# Substitutions in a minibinder against a DUF4325 domain-containing protein

The target is a DUF4325 domain-containing protein.

Target sequence: MVTLTIKELIKNFSNDNEAGEILFEQLRHHFNTNTVVTISFKGISEVSSSFVNSAFINLLSYYNFDFIKNQLKIINSTKQINDLIKQRFSFEVSKQATT

Starting binder sequence: SKTMADRFREFLSNPNITWESLLRAMREFMRYVRENGFDEEDEKVGKALYKAYAVHLWVEGPEPDDELAAFFERLLQ

In silico complex, binder last:
Amino acid sequence: MVTLTIKELIKNFSNDNEAGEILFEQLRHHFNTNTVVTISFKGISEVSSSFVNSAFINLLSYYNFDFIKNQLKIINSTKQINDLIKQRFSFEVSKQATT
Amino acid sequence: SKTMADRFREFLSNPNITWESLLRAMREFMRYVRENGFDEEDEKVGKALYKAYAVHLWVEGPEPDDELAAFFERLLQ
């Protein structure tokens, strides 16, 4: 198990697709070694769709949701962050099942 | 004129699903299946509903609905 604090990992958190890509590559590295990753949003009150898509939704291109939910944990997030992640994942995984 | 599967697909296409609306849709699906059985299209919809349920639990851990979970687990095994 590894805990990554986003503001320590990404010094000037830009809340965009570039910041998301940095986090995504760290997640892929740990997922490929079968390491559970806990992501801390300490110091971040909200995120953009661009960040969430680049960092987390892009994982669905490489891993199924059952794998992601067991390997990725989120802490110190706000309601806005939780709602956006929840909405984006629910839409994507539900869409795949109904097509 | 819309099938129940079409109604659930329409529900799932909405990006603003809440926990309460999701549970309500799942209860309606459970009632439908108990009364009518289900086919391959209904199975796809059931899987989609249960995946959305799993996402909501994963992100915020609301209180699970054990009856619904048991129904979907048995149905989709």

All structures and binding effects described here are computational predictions, and none rests on experimental measurement.

## 1. Phe38→Ala

With Phe38→Ala, the predicted affinity of the binder for the target rises. Position 38 lies in a binder loop, and neither side chain makes a lasting contact with the target. Elsewhere, binder Lys47 comes to rest against target Ala97, while binder Leu12 leaves target Ser94. The effect appears indirect, and these contacts do not clearly explain it. This mutant becomes the parent sequence, on which further substitutions are made and against which they are compared.

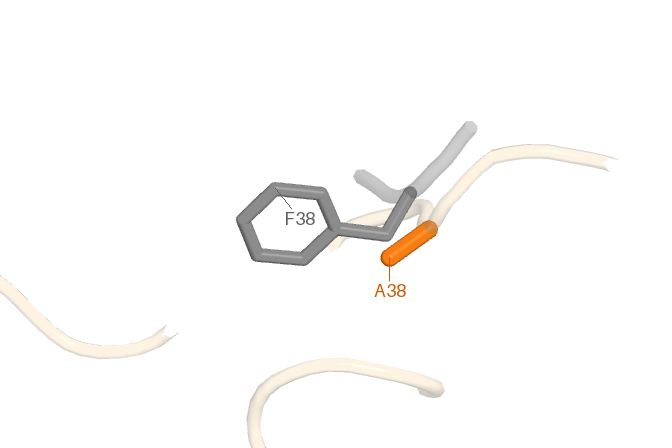
Phe38→Ala, with the old side chain gray and the new one orange; target residues, blue in the close-ups, are too distant to appear here. The close-ups each come from a single predicted structure, whose polar contacts are dashed; some don't hold up in repeat predictions, and the text doesn't count them.

## 2. Lys51→His

For Lys51→His, the predicted consequence is much worse binding. Lys51, in binder helix 3, lies against target Val93 and Ala97, whereas histidine keeps only Val93. A new hydrogen bond between binder Glu60 and target Asn82 does not compensate. The long, flexible lysine probably spans this nonpolar patch in a way the shorter ring cannot. Lys51 is retained.

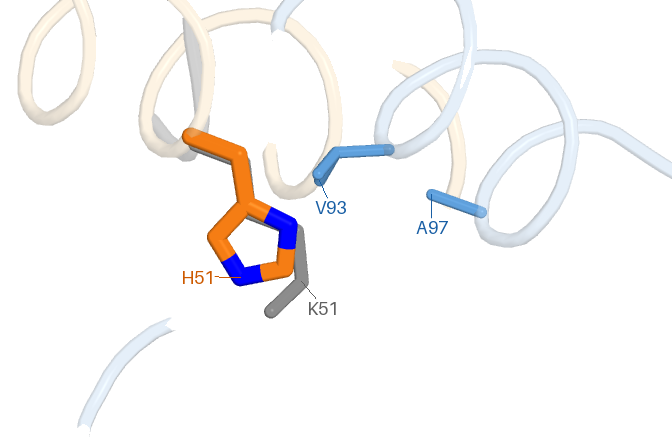
Lys51→His beside target Val93 and Ala97.

## 3. Trp58→Tyr

The modelled grip of the Trp58→Tyr mutant on the target loosens sharply. Trp58, in binder helix 3, nestles among target Phe65, Ile68, Lys69, Leu72, Ile74, Ile85 and Phe89, and hydrogen-bonds to the backbone of target Leu72. The tyrosine mutant cannot be placed reliably, so its contacts are unknown. A smaller ring would plausibly underfill this largely hydrophobic pocket and fail to reproduce the geometry of the indole hydrogen bond. The parent sequence keeps Trp58.

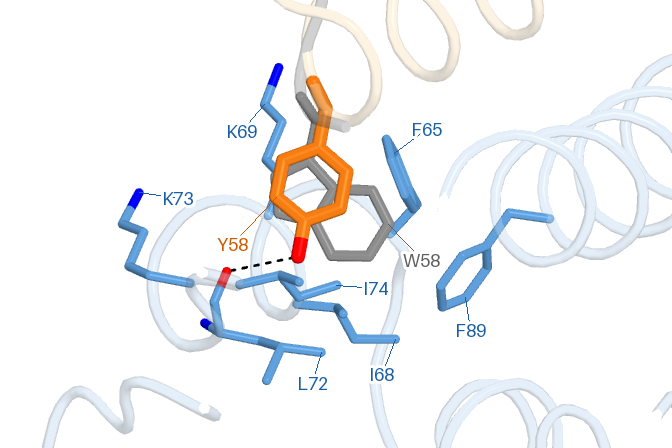
Trp58→Tyr among target Phe65, Ile68, Lys69, Leu72, Ile74 and Phe89.

## 4. Ala48→Gly

As a result of Ala48→Gly, the binder gains predicted affinity. Ala48, in binder helix 3, sits against target Ser94 and forms a backbone hydrogen bond to it. Glycine only grazes target Ser94, Ala97 and Thr98, but binder Leu12 regains its contact with Ser94. Although glycine generally costs helix stability, removing the methyl group may let the neighbouring surfaces settle together more comfortably. Gly48 joins Ala38 in the parent sequence.

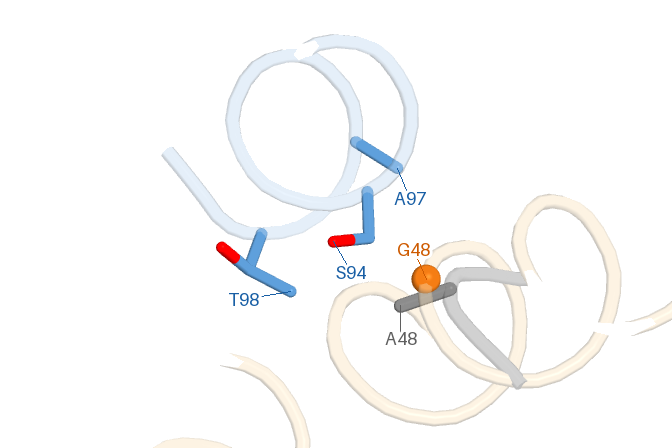
Ala48→Gly facing target Ser94, Ala97 and Thr98.

## 5. Val55→Ile

Under Val55→Ile, computed binding to the target is severely impaired. Val55, in binder helix 3, contacts target Phe65, Lys86, Phe89 and Ser90. Isoleucine keeps these partners and adds target Val93, while binder Leu12 loses target Ser94. The site may already be filled by valine, so that the extra carbon shifts the binder instead of improving the fit. Valine stays.

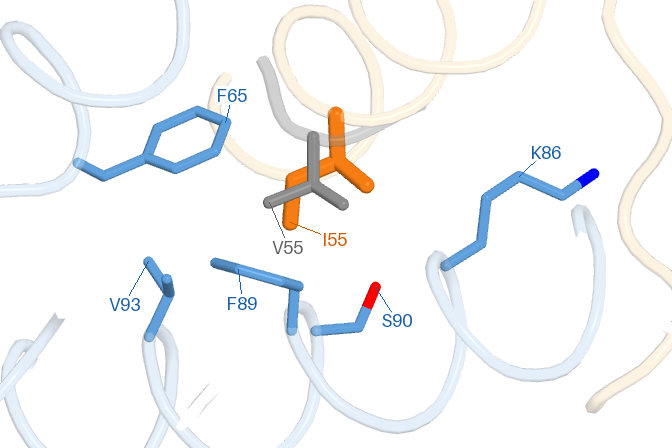
Val55→Ile with target Phe65, Lys86, Phe89, Ser90 and Val93.

## 6. Leu12→Gln

After Leu12→Gln, the binder is expected to hold the target far more loosely than the parent sequence does. Leu12 reaches from binder helix 1 to target Ser94, which glutamine scarcely meets. The polar amide is probably a poor replacement for leucine's hydrophobic bulk. Because the first mutant improves while losing this same contact, leucine may also matter for packing within the binder. The substitution is not kept.

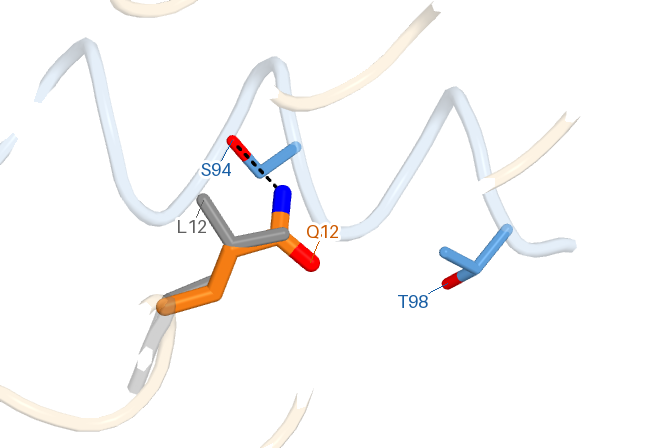
Leu12→Gln near target Ser94 and Thr98.

## 7. Lys44→Ser

With Lys44→Ser, predicted affinity falls steeply. Lys44, in binder helix 3, lies along target Thr98, whereas serine only brushes target Ala97 and Thr98. The shorter reach is one likely cause, and serine's weaker preference for helices may be another. The parent sequence is unchanged.

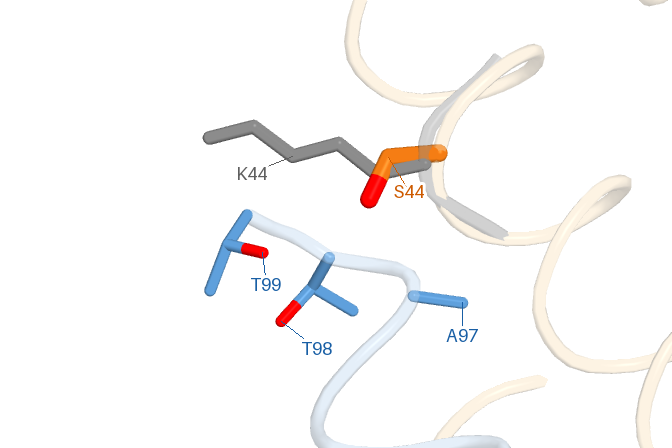
Lys44→Ser near target Ala97, Thr98 and Thr99.

## 8. Glu60→Asp

In the case of Glu60→Asp, modelled binding improves. Glu60, in binder helix 3, contacts target Asn82 and Lys86 and forms a salt bridge with the lysine, but it also brings its negative charge close to target Asp83. Aspartate, shorter by one methylene, keeps the contact and salt bridge with Lys86 while withdrawing from Asn82 and Asp83. The gain probably comes from preserving the attraction and easing the repulsion. Asp60 is carried forward.

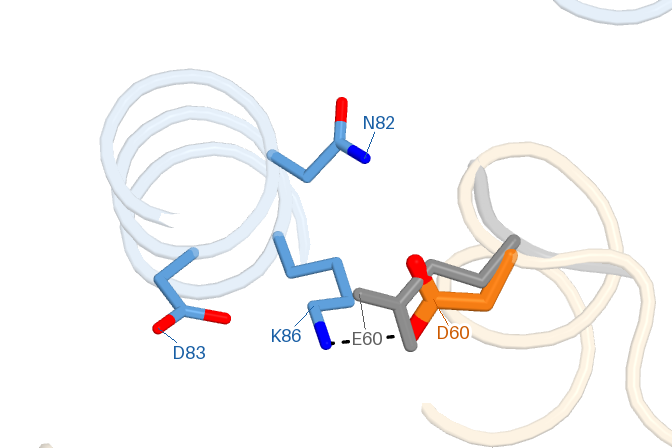
Glu60→Asp with target Asn82, Asp83 and Lys86.

## 9. His56→Phe

The predicted grip of the His56→Phe mutant neither tightens nor loosens appreciably. At this position in binder helix 3, both rings lean on target Lys86, suggesting that a flat surface matters more than histidine's polar atoms. The backbone of binder Pro15 gains a hydrogen bond to target Gln87, without evident net benefit. The parent sequence retains His56.

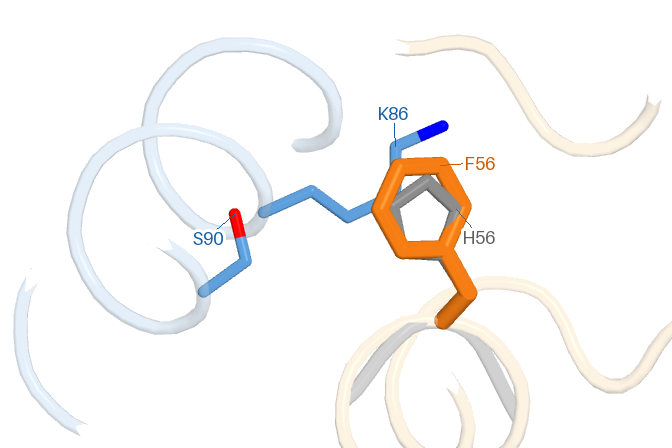
His56→Phe beside target Lys86 and Ser90.

## 10. Lys47→Phe

As a result of Lys47→Phe, computed affinity toward the target declines. Either side chain extends from binder helix 3 to target Ala97, so the differences lie elsewhere. Binder Lys51 gains a salt bridge with target Asp66, but binder Lys44 leaves target Thr98, and binder Trp58 loses a hydrogen bond to the backbone of target Lys69. The rigid ring may alter how the whole helix is seated. Lys47 remains.

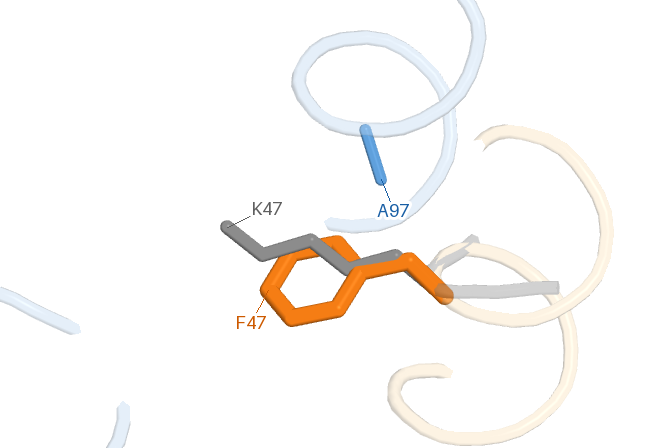
Lys47→Phe opposite target Ala97.

## 11. Leu12→Phe

Binding under Leu12→Phe is predicted to be impaired. Phenylalanine preserves the contact between binder helix 1 and target Ser94, but binder Val55 parts from target Ser90. The penalty is smaller than that of glutamine in the earlier parent sequence, consistent with a position that favors hydrophobic side chains and accommodates leucine's shape better than a ring. Leucine is kept.

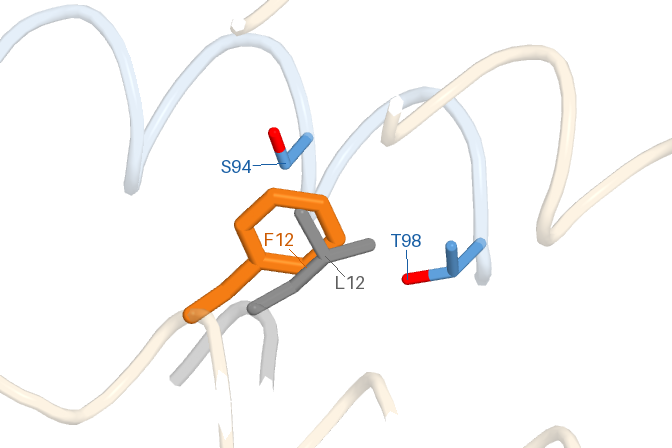
Leu12→Phe near target Ser94 and Thr98.

## 12. Ala52→Gly

After Ala52→Gly, the modelled binder holds the target more loosely than the parent sequence does. Both residues, in binder helix 3, make only marginal contact with target Ser90, so the contacts do not account for the difference. Losing the methyl group may leave a small void or make the helix more flexible. The substitution is dropped.

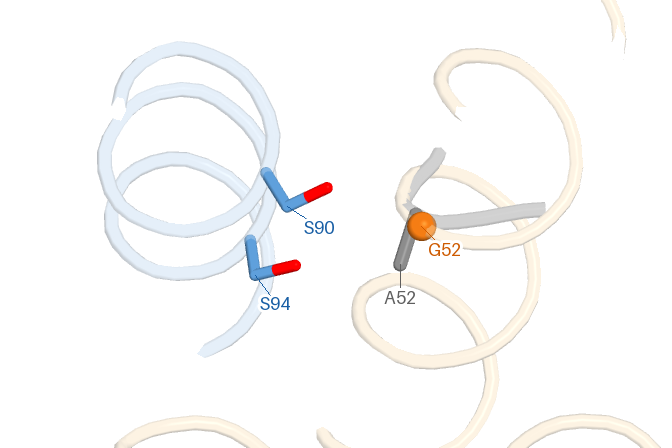
Ala52→Gly facing target Ser90 and Ser94.

## 13. Gly48→Arg

With Gly48→Arg, computed affinity falls markedly. Where glycine hardly meets the target, arginine presses against target Ser94 and Thr98. At the same time, binder Leu12 loses Ser94 and binder Lys44 loses Thr98, as though displaced. Together with the advantage of glycine over alanine, this suggests that there is little room for a side chain at this point on helix 3. Gly48 stays in the parent sequence.

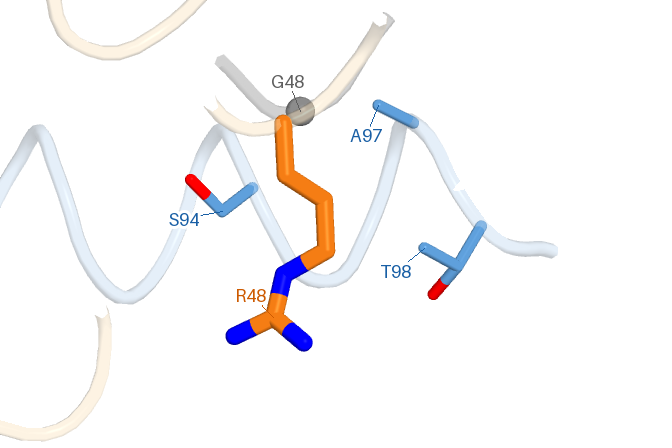
Gly48→Arg facing target Ser94, Ala97 and Thr98.

## 14. His56→Glu

For His56→Glu, the prediction is that binding worsens greatly. Glutamate maintains histidine's contact with target Lys86 and adds a salt bridge to it. Binder Lys51 gains target Ala97, but binder Trp58 loses target Ile74 in the pocket. Since binder Asp60 pairs with Lys86 in the parent sequence, a second carboxylate may add little attraction while crowding like charges and removing a useful ring. His56 is retained.

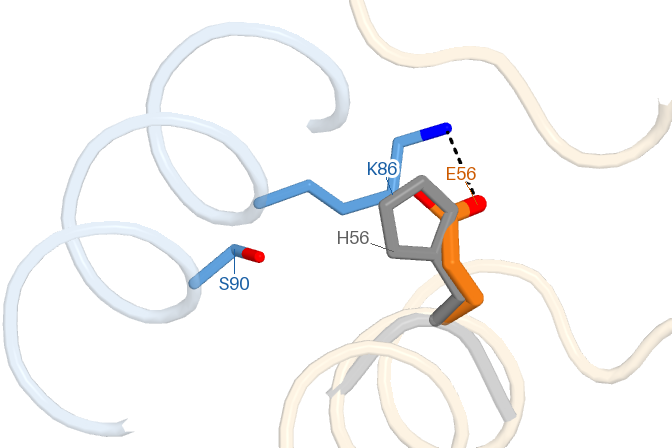
His56→Glu beside target Lys86 and Ser90.

## 15. His56→Ser

The computed grip of the His56→Ser mutant loosens greatly. Serine hardly reaches target Lys86, against which histidine rests. With phenylalanine tolerated and both glutamate and serine strongly disfavored, the simplest inference is that this binder position needs a ring to cover the lysine's aliphatic stem. The parent sequence again keeps histidine.

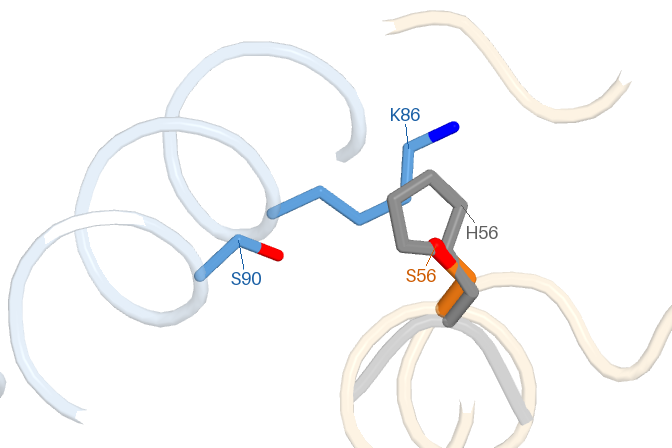
His56→Ser beside target Lys86 and Ser90.

## 16. Ala52→Val

As a result of Ala52→Val, predicted affinity is gained. Valine extends from binder helix 3 to sit against target Ser90, which alanine only skims. Binder Val55 gives up its own contact with Ser90, and binder Lys44 leaves target Thr98, so that contact alone is unlikely to explain the cost of Lys44→Ser. The progression from glycine through alanine to valine suggests that position 52 faces a space worth filling. Val52 is adopted.

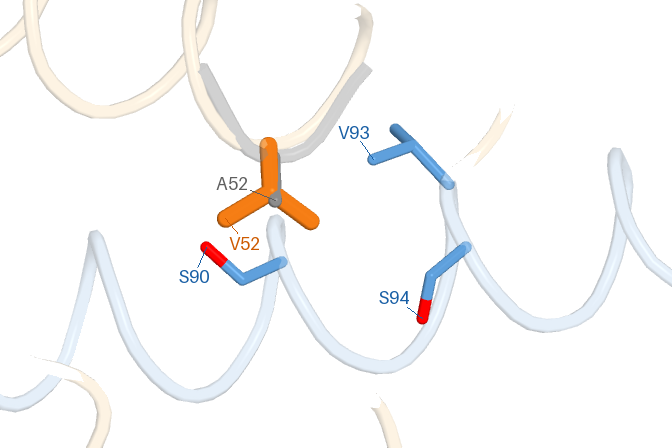
Ala52→Val with target Ser90, Val93 and Ser94.

## Final design

The best design of the series carries Phe38→Ala + Ala48→Gly + Ala52→Val + Glu60→Asp. It is predicted to bind far better than the starting sequence, and its interface is modelled with confidence.

Final binder sequence: SKTMADRFREFLSNPNITWESLLRAMREFMRYVRENGADEEDEKVGKGLYKVYAVHLWVDGPEPDDELAAFFERLLQ

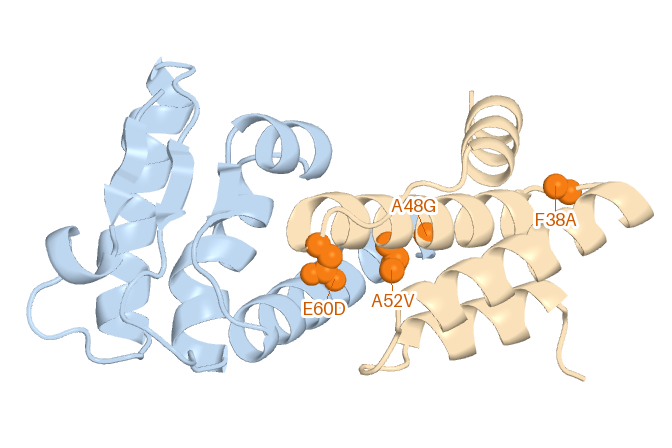
The final complex, with the target pale blue, the binder pale orange and the side chains that differ from the start shown as orange spheres.

## What the target favors in a binder

The predictions favor an interface carried mainly by binder helix 3. Its anchor is Trp58, which occupies the hydrophobic pocket around target Phe65 and Phe89 and hydrogen-bonds to the backbone of target Leu72. Binder Val55 fits alongside it. Even conservative replacements, tyrosine at 58 or isoleucine at 55, carry large predicted penalties.

Target Lys86 is a second focus, surrounded by binder Val55, His56, Val59 and Asp60. Here the models prefer a ring at 56, either histidine or phenylalanine, over serine or glutamate. At 60 they prefer a short acid that reaches the lysine while staying clear of target Asp83.

Along the target helix from Ser90 to Thr98, the preferred size depends on the binder position: glycine at 48, valine at 52, and leucine at 12 in helix 1. Lysines at 44, 47 and 51 each outperform the one alternative tried, and alanine is preferred to phenylalanine at loop position 38, away from the interface. The predictions argue against bulk at 48, glycine at 52, and glutamine or phenylalanine at 12. They also show that an added contact or salt bridge is no assurance of benefit, and is best judged together with what happens to the packing around it.